# Reading nanobody substitutions against an MqsA family antitoxin

The target is a type II toxin-antitoxin system MqsA family antitoxin from Bacillota, possibly a single domain of it.

Target sequence: MDCIVCKGELIKKEINHIVDIEGQIIIIKNVPAEVCKQCGESFFENQVALRLEQIVEEIRSNKAEITIVNYYDKVA

Starting nanobody, numbered sequentially: QVQLVESGGGLVQTGDSLRLSCAASGRTSSINVMGWFRQAPGKERELVAAINLILRVTYYADFAKGRFTISRDNAKNMLYLRMSSLKPEDTAVYYCAAQTRGLRRTDEEEYDYWGQGTQVTVSS

Predicted complex (target, then binder):
Amino acid sequence: MDCIVCKGELIKKEINHIVDIEGQIIIIKNVPAEVCKQCGESFFENQVALRLEQIVEEIRSNKAEITIVNYYDKVA
Amino acid sequence: QVQLVESGGGLVQTGDSLRLSCAASGRTSSINVMGWFRQAPGKERELVAAINLILRVTYYADFAKGRFTISRDNAKNMLYLRMSSLKPEDTAVYYCAAQTRGLRRTDEEEYDYWGQGTQVTVSS
Repeated sequence: MDCIVCKGELIKKEINHIVDIEGQIIIIKNVPAEVCKQCGESFFENQVALRLEQIVEEIRSNKAEITIVNYYDKVA
Repeated sequence: QVQLVESGGGLVQTGDSLRLSCAASGRTSSINVMGWFRQAPGKERELVAAINLILRVTYYADFAKGRFTISRDNAKNMLYLRMSSLKPEDTAVYYCAAQTRGLRRTDEEEYDYWGQGTQVTVSS
């Protein structure tokens, strides 16, 4: 599958995904992504995006300033 | 509080490309998710693509993967849908929509602001 931004080649790798929401920084480690070798953009399958939603929804209520979690861990 | 205005629709031929634009105005800093929906005659409105601006992820319907690209210009408050390799079955009214309260990408009921729609017609 080609990069939709620049038509470069996509590679599968795990990345750290960072979300800034409601005064909290959430770092989600080991997120499966396709990353463009040419421009560096990251892309997620629909199922991965859905799980990112679930992770963020569960965490954002805890009122921490920074939370670091692994994509594959059970959501606390 | 948020207004959405689509443009860029029209009549094109099979195989053509077209870019739809959606200008957002008003309280645009409150927008969490933007999306494109389409409705063909006699069919239910369906999600085409969405971008979650908070989570920084995108979603595509199966029919859109590989042919359509959603993107946003935050500085201009513009949402785009680039459509390539268009087919007659892509003929529909395309709507820009936004969520200001939710984070769910695909549930039509979660979108609280809608544009007027722009017609795309793809001829054989």

Every structure and binding change here is a computer prediction, not a laboratory measurement.

## L55G, R56P and L103P

Problem: In the binder's CDR2, L55 packs against target V19, E53 and V56 and makes a backbone hydrogen bond to H17, while R56 bonds to the target's I18 backbone. In CDR3, L103 rests on target E57 and R60. In which direction do L55G, R56P and L103P push predicted binding?

Solution: Sharply downward, with no reliable pose. Lost leucine packing and proline's backbone constraints are both plausible causes.

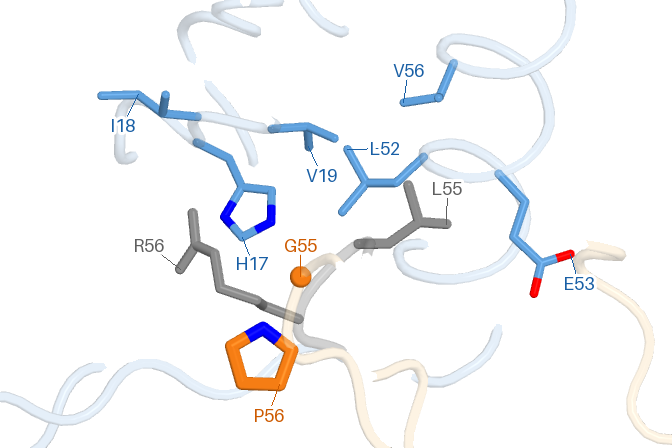
L55G and R56P overlaid on the starting pose near target H17, I18 and V19, with old side chains gray, new ones orange and target residues blue. Dashes in these pictures mark polar contacts in a single prediction; the text goes by what most predictions agree on, which may be fewer bonds.

## L55Y

Problem: Binder L55 nestles against target V19, E53 and V56. True or false: the L55Y variant is predicted to outperform the incumbent, the best design so far.

Solution: False, it falls far behind and cannot be confidently placed. Tyrosine is probably too bulky or polar for this spot.

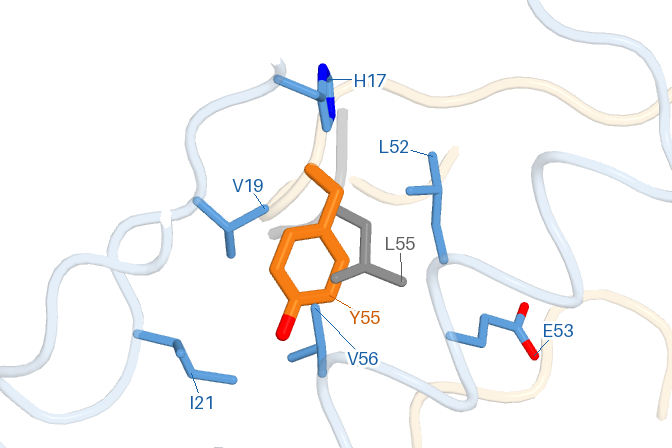
L55Y overlaid on the starting pose near target V19, L52, E53 and V56.

## T58V and E110K

Problem: Binder T58 only grazes target F44, N46 and A49, and E110 in CDR3 has no stable contact. How do T58V and E110K look for binding?

Solution: Poor; predicted binding deteriorates and the pose becomes uncertain. The contacts do not explain why.

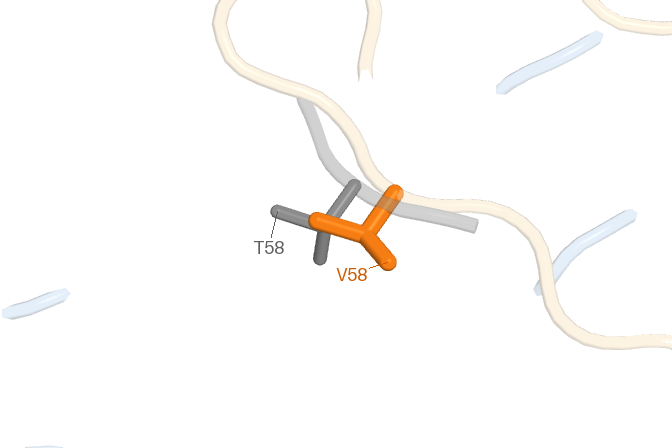
T58V, with no target residue close enough to draw.

## R56A, T58Y and L103S

Problem: Binder R56 bonds to target I18, T58 skims the interface, and L103 leans on target E57 and R60. Following R56A, T58Y and L103S, how does the binder compare with the incumbent?

Solution: It is predicted to bind far worse, without a dependable pose. Shrinking two contact residues while enlarging a peripheral one leaves several suspects.

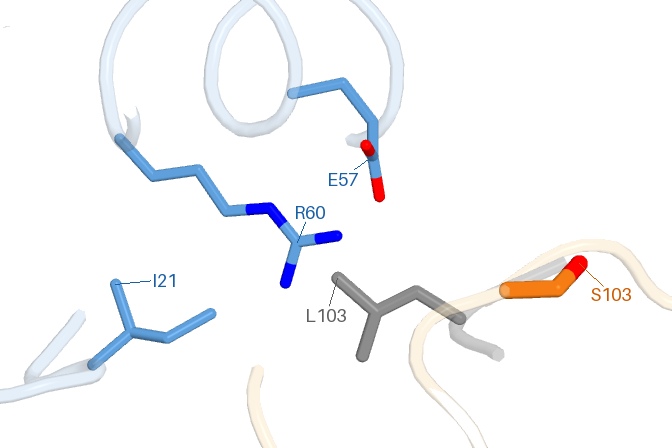
L103S overlaid on the starting pose beside target I21, E57 and R60.

## N32Y, V33I and D112A

Problem: Binder N32 and V33 in CDR1, and D112 in CDR3, make no lasting target contact. Which way do N32Y, V33I and D112A move predicted binding?

Solution: Upward, and this variant becomes the incumbent. Y32 hydrogen-bonds to target E22, L103 gains packing on target V56, and I33 and A112 stay out of contact. Tyrosine's longer reach may help, though its contribution is not isolated.

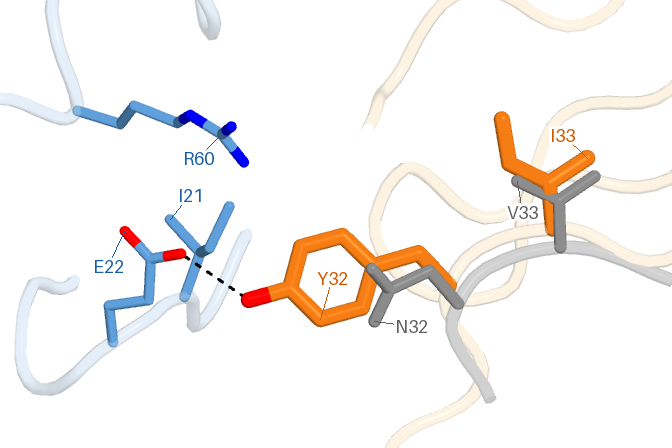
N32Y and V33I near target I21, E22 and R60.

## L55I and V57Y

Problem: Binder L55 packs on target V19, E53 and V56, and binder V57 on target F44 and A49. True or false: L55I with V57Y is expected to beat the incumbent.

Solution: True, and both carry forward. I55 keeps the backbone bond to H17 and packs on target L52, E53 and V56. Y57 touches A49 and hydrogen-bonds to E53. Binder Y59 shifts from A49 to N46, while R105 gives up target L50 and forms a salt bridge with E53. The gain may come from this broader rearrangement.

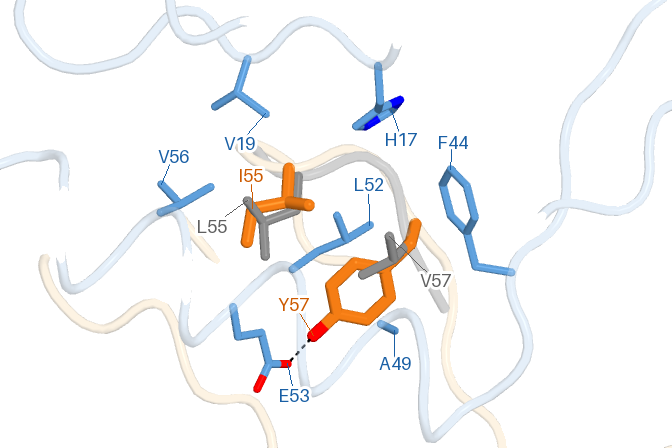
L55I and V57Y among target F44, A49, L52, E53 and V56.

## Y59S and R105M

Problem: Binder Y59 in CDR2 lies against target N46, and R105 in CDR3 pairs with target E53. How do Y59S and R105M look for binding?

Solution: Very poor; predicted binding collapses and no trustworthy pose emerges. Losing the aromatic ring, the salt bridge or both could be responsible.

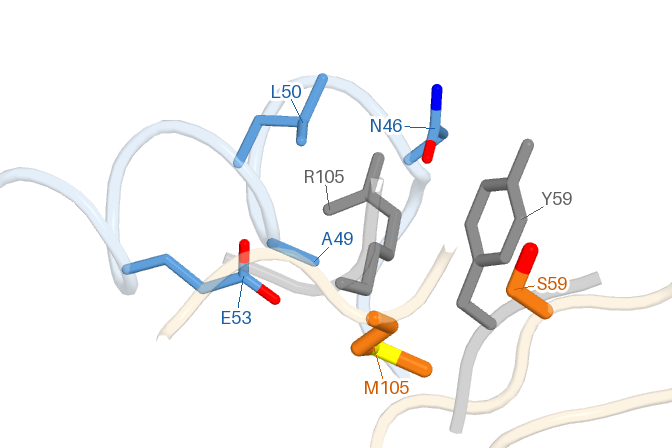
R105M and Y59S near target N46, A49, L50 and E53.

## R105M, E110K and A112D

Problem: Binder R105 holds its salt bridge to target E53, while E110 and A112 have no regular partners. After R105M, E110K and A112D, how does the binder compare?

Solution: It is predicted to bind better and becomes the incumbent. M105 packs on E53 and makes a backbone hydrogen bond to it; K110 and D112 make no steady contact. Binder N52 gains a bond to E53 as Y57 loses one and settles against F44. I55 trades target E53 and V56 for A49.

The salt bridge appears dispensable, which points toward Y59S in the previous variant. E110K's presence here similarly casts suspicion on the earlier T58V, although the backgrounds differ.

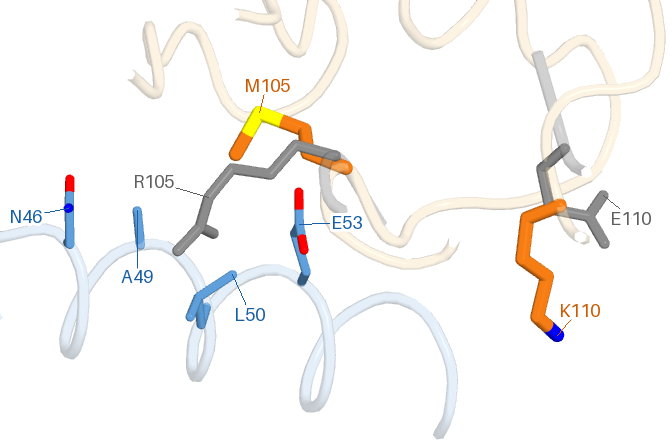
R105M and E110K, with target N46, A49, L50 and E53.

## R56T and Y57K

Problem: Binder R56 bonds to target I18. Y57 now covers target F44, E45, N46 and A49, hydrogen-bonding to N46. Where do R56T and Y57K send predicted binding?

Solution: Steeply downward, leaving the pose unresolved. Charged lysine may suit the nonpolar F44 and A49 poorly, but R56T could also contribute.

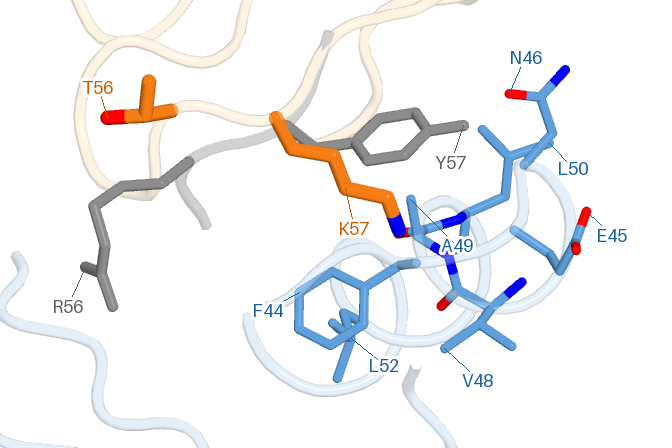
Y57K and R56T overlaid on the incumbent's pose near target F44, E45, N46 and A49.

## I55L and R56K

Problem: Binder I55 packs on target A49 and L52, and R56 bonds to the target's I18 backbone. True or false: I55L with R56K is predicted to outperform the incumbent.

Solution: False, it does far worse and has no convincing pose. Both substitutions are conservative, and the contacts do not account for so large a drop.

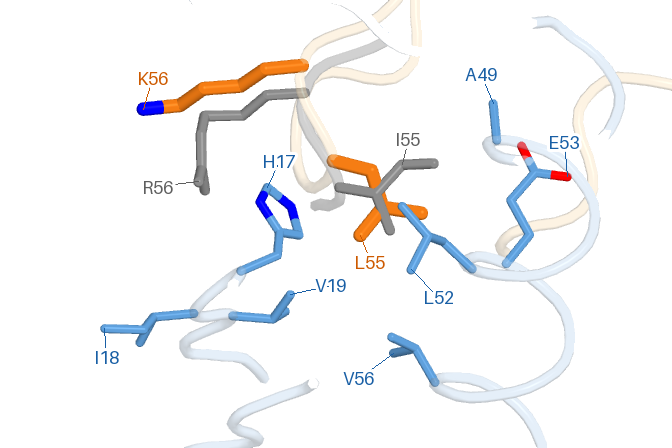
I55L and R56K near target H17, I18, A49 and L52.

## Y57V

Problem: Binder Y57 spreads across target F44, E45, N46 and A49, with hydrogen bonds to N46. How does Y57V look for binding?

Solution: Promising: predicted binding improves, giving a new incumbent. V57 touches just F44 and A49, but I55 leaves A49 and regains target V19, E53 and V56. Binder Y32 loses some packing on I21 and E22. In this background, the smaller valine probably lets its neighbor seat better, suggesting that the earlier paired gain need not have come from tyrosine.

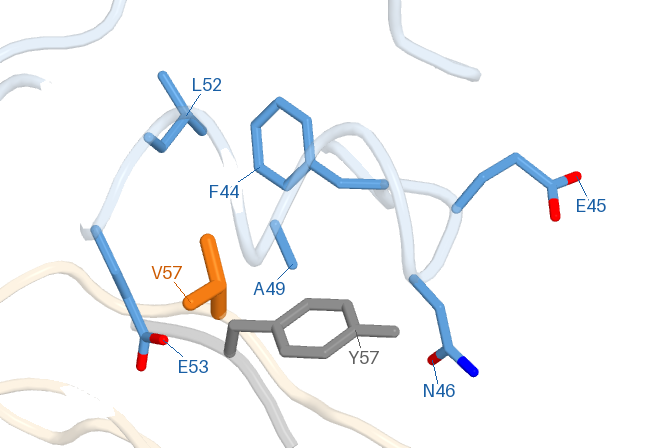
Y57V beside target F44, E45, N46 and A49.

## R56Y and L103W

Problem: Binder R56 bonds to target I18, and L103 packs on target I21, E57 and R60. Following R56Y and L103W, how does the binder compare with the incumbent?

Solution: It is expected to bind worse. W103 adds packing on target V56 and a bond to the E53 backbone, but Y56 merely brushes H17, I18 and F44. Binder I55 loses V19, and R104 loses packing on target E57. The large rings may disturb their neighbors enough to outweigh the added contacts.

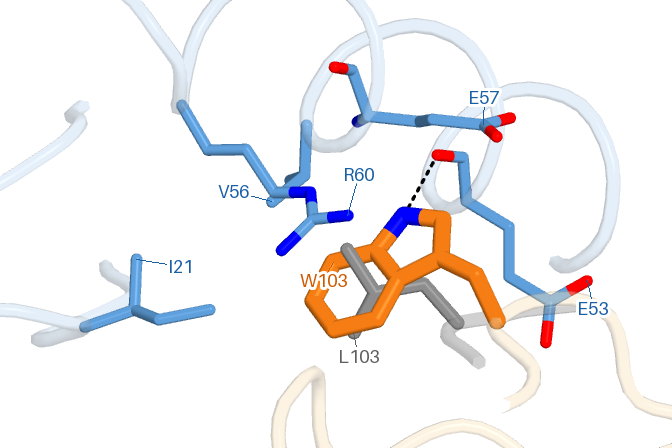
L103W among target I21, E53, V56, E57 and R60.

## R104N

Problem: Binder R104 in CDR3 lies along target E53, Q54 and E57, forming a salt bridge with the last. In which direction does R104N push predicted binding?

Solution: Nowhere much, so the incumbent stays. N104 hardly reaches E53 and L103 loses target E57, while binder R101 gains a backbone bond to target R60. Either that compensates or the salt bridge contributes little.

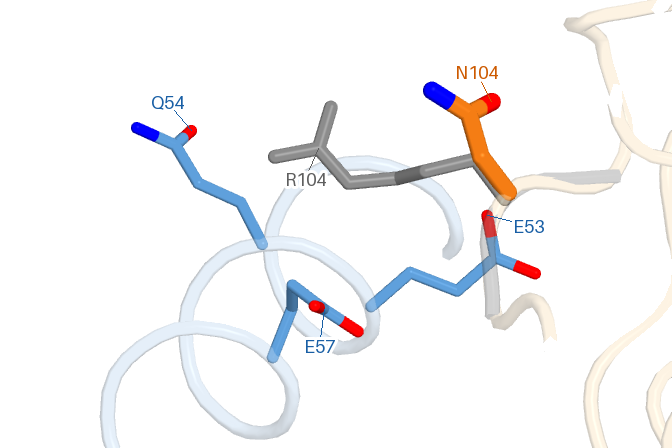
R104N near target E53, Q54 and E57.

## Y32N, I55L and R101E

Problem: Binder Y32 bonds to target E22, I55 packs on target V19, L52, E53 and V56, and R101 skims target R60. True or false: Y32N, I55L and R101E together are predicted to beat the incumbent.

Solution: False, the two roughly tie and the incumbent remains. N32 loses E22, L55 keeps all but V19, and E101 still only skims R60. Binder L103 and R104 each shed some packing. The Y32 bond seems nonessential, and leucine looks acceptable at 55 here.

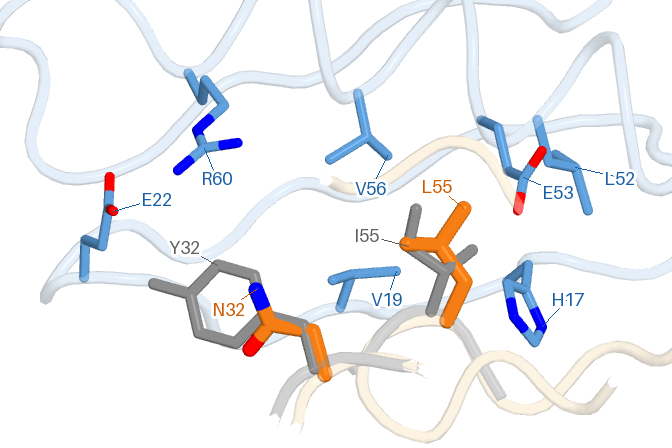
I55L and Y32N with target V19, E22, L52, E53 and V56.

## I55L, R101K and M105G

Problem: Binder I55 sits against target V19, L52, E53 and V56, R101 grazes target R60, and M105 packs on and bonds to target E53. How do I55L, R101K and M105G look for binding?

Solution: Poor; predicted binding declines. L55 preserves its contacts, K101 makes a backbone bond to R60, and binder Y32 and L103 pick up some packing, though L103 loses E57. G105 keeps only the backbone bond to E53, while binder N52 loses its bond and R104 its packing there. Weaker support around E53 makes M105G the likeliest cause, though it is not tested alone.

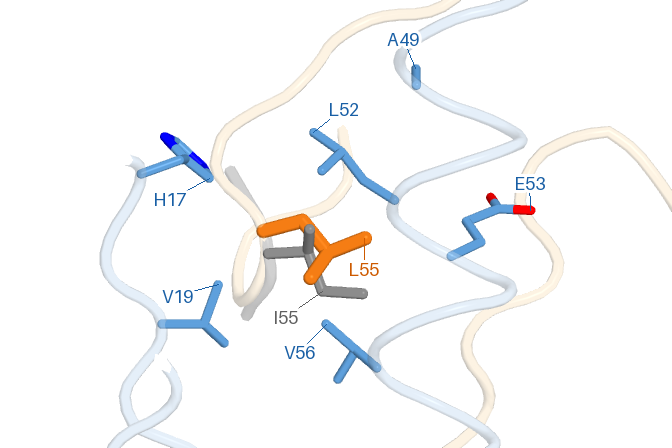
I55L among target H17, V19, L52, E53 and V56.

## R56K

Problem: Binder R56 hydrogen-bonds to the target's I18 backbone. Following R56K alone, how does the binder compare with the incumbent?

Solution: It is predicted to bind comparably and is not adopted. K56 only brushes target H17 and F44, so the I18 bond appears expendable. The earlier drop with I55L and R56K may reflect their combination or the Y57 background.

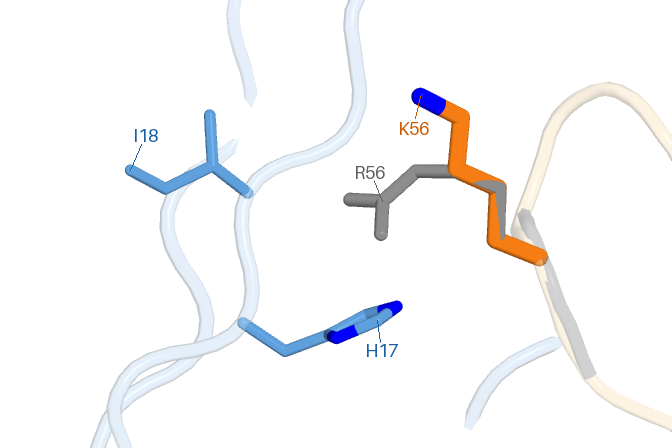
R56K beside target H17 and I18.

## Q99I

Problem: Binder Q99 in CDR3 has no consistent target contact. Which way does Q99I move predicted binding?

Solution: It stays about level, and the incumbent stands. I99 also lacks a partner, so its hydrophobicity probably has nothing to act on.

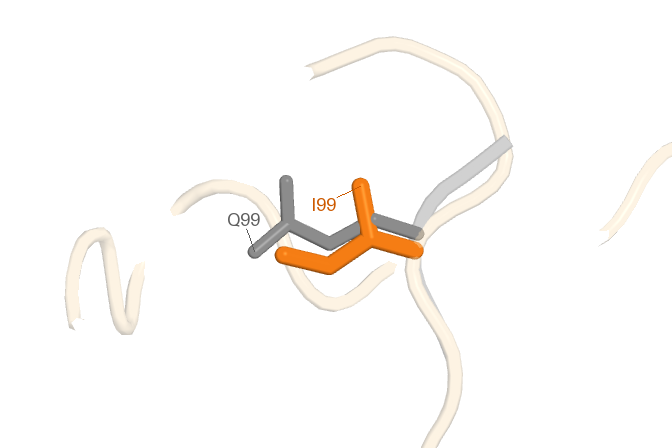
Q99I, with no target residue close enough to draw.

## What this target wants from a binder

The best design is the Y57V variant, which differs from the start by N32Y, V33I, L55I, R105M and E110K. It is predicted to bind far better, with a confidently modelled interface.

Final sequence: QVQLVESGGGLVQTGDSLRLSCAASGRTSSIYIMGWFRQAPGKERELVAAINLIIRVTYYADFAKGRFTISRDNAKNMLYLRMSSLKPEDTAVYYCAAQTRGLRMTDEEKYDYWGQGTQVTVSS

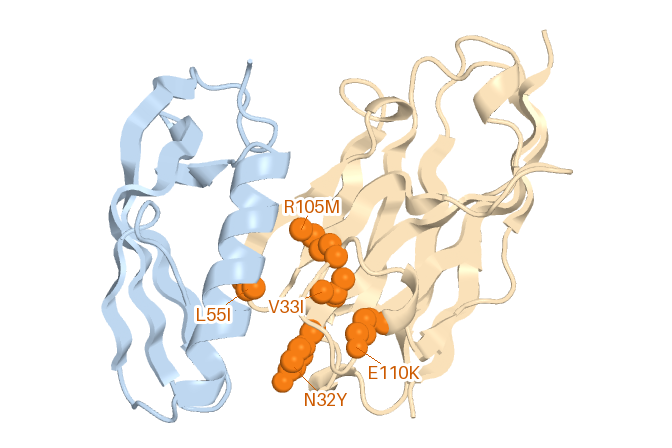
The final complex, with the target pale blue, the binder pale orange and side chains that differ from the start as orange spheres.

The predictions favor compact hydrophobic side chains in CDR2. Binder position 55 suits isoleucine or leucine against target V19, L52, E53 and V56, with a backbone bond to H17. Position 57 suits valine against F44 and A49. Around them, binder I54 meets I21, Y59 covers N46 and L50, and Y60's backbone bonds to N46; the ring at 59 looks worth keeping.

In CDR3, the favored arrangement has leucine at 103 against target I21, E57 and R60, and methionine at 105 against E53, which also accepts a bond from binder N52. Binder T106 adds packing on L50. The polar contacts of binder Y32, R56 and R104 appear more negotiable.

The clearest thing to avoid is tyrosine at 55. Combined substitutions also caution against glycine at 55 or 105, lysine at 57, changes at 58, serine at 59, and prolines or large rings at 56 and 103. Overall, the predictions favor a snug fit over simply adding contacts.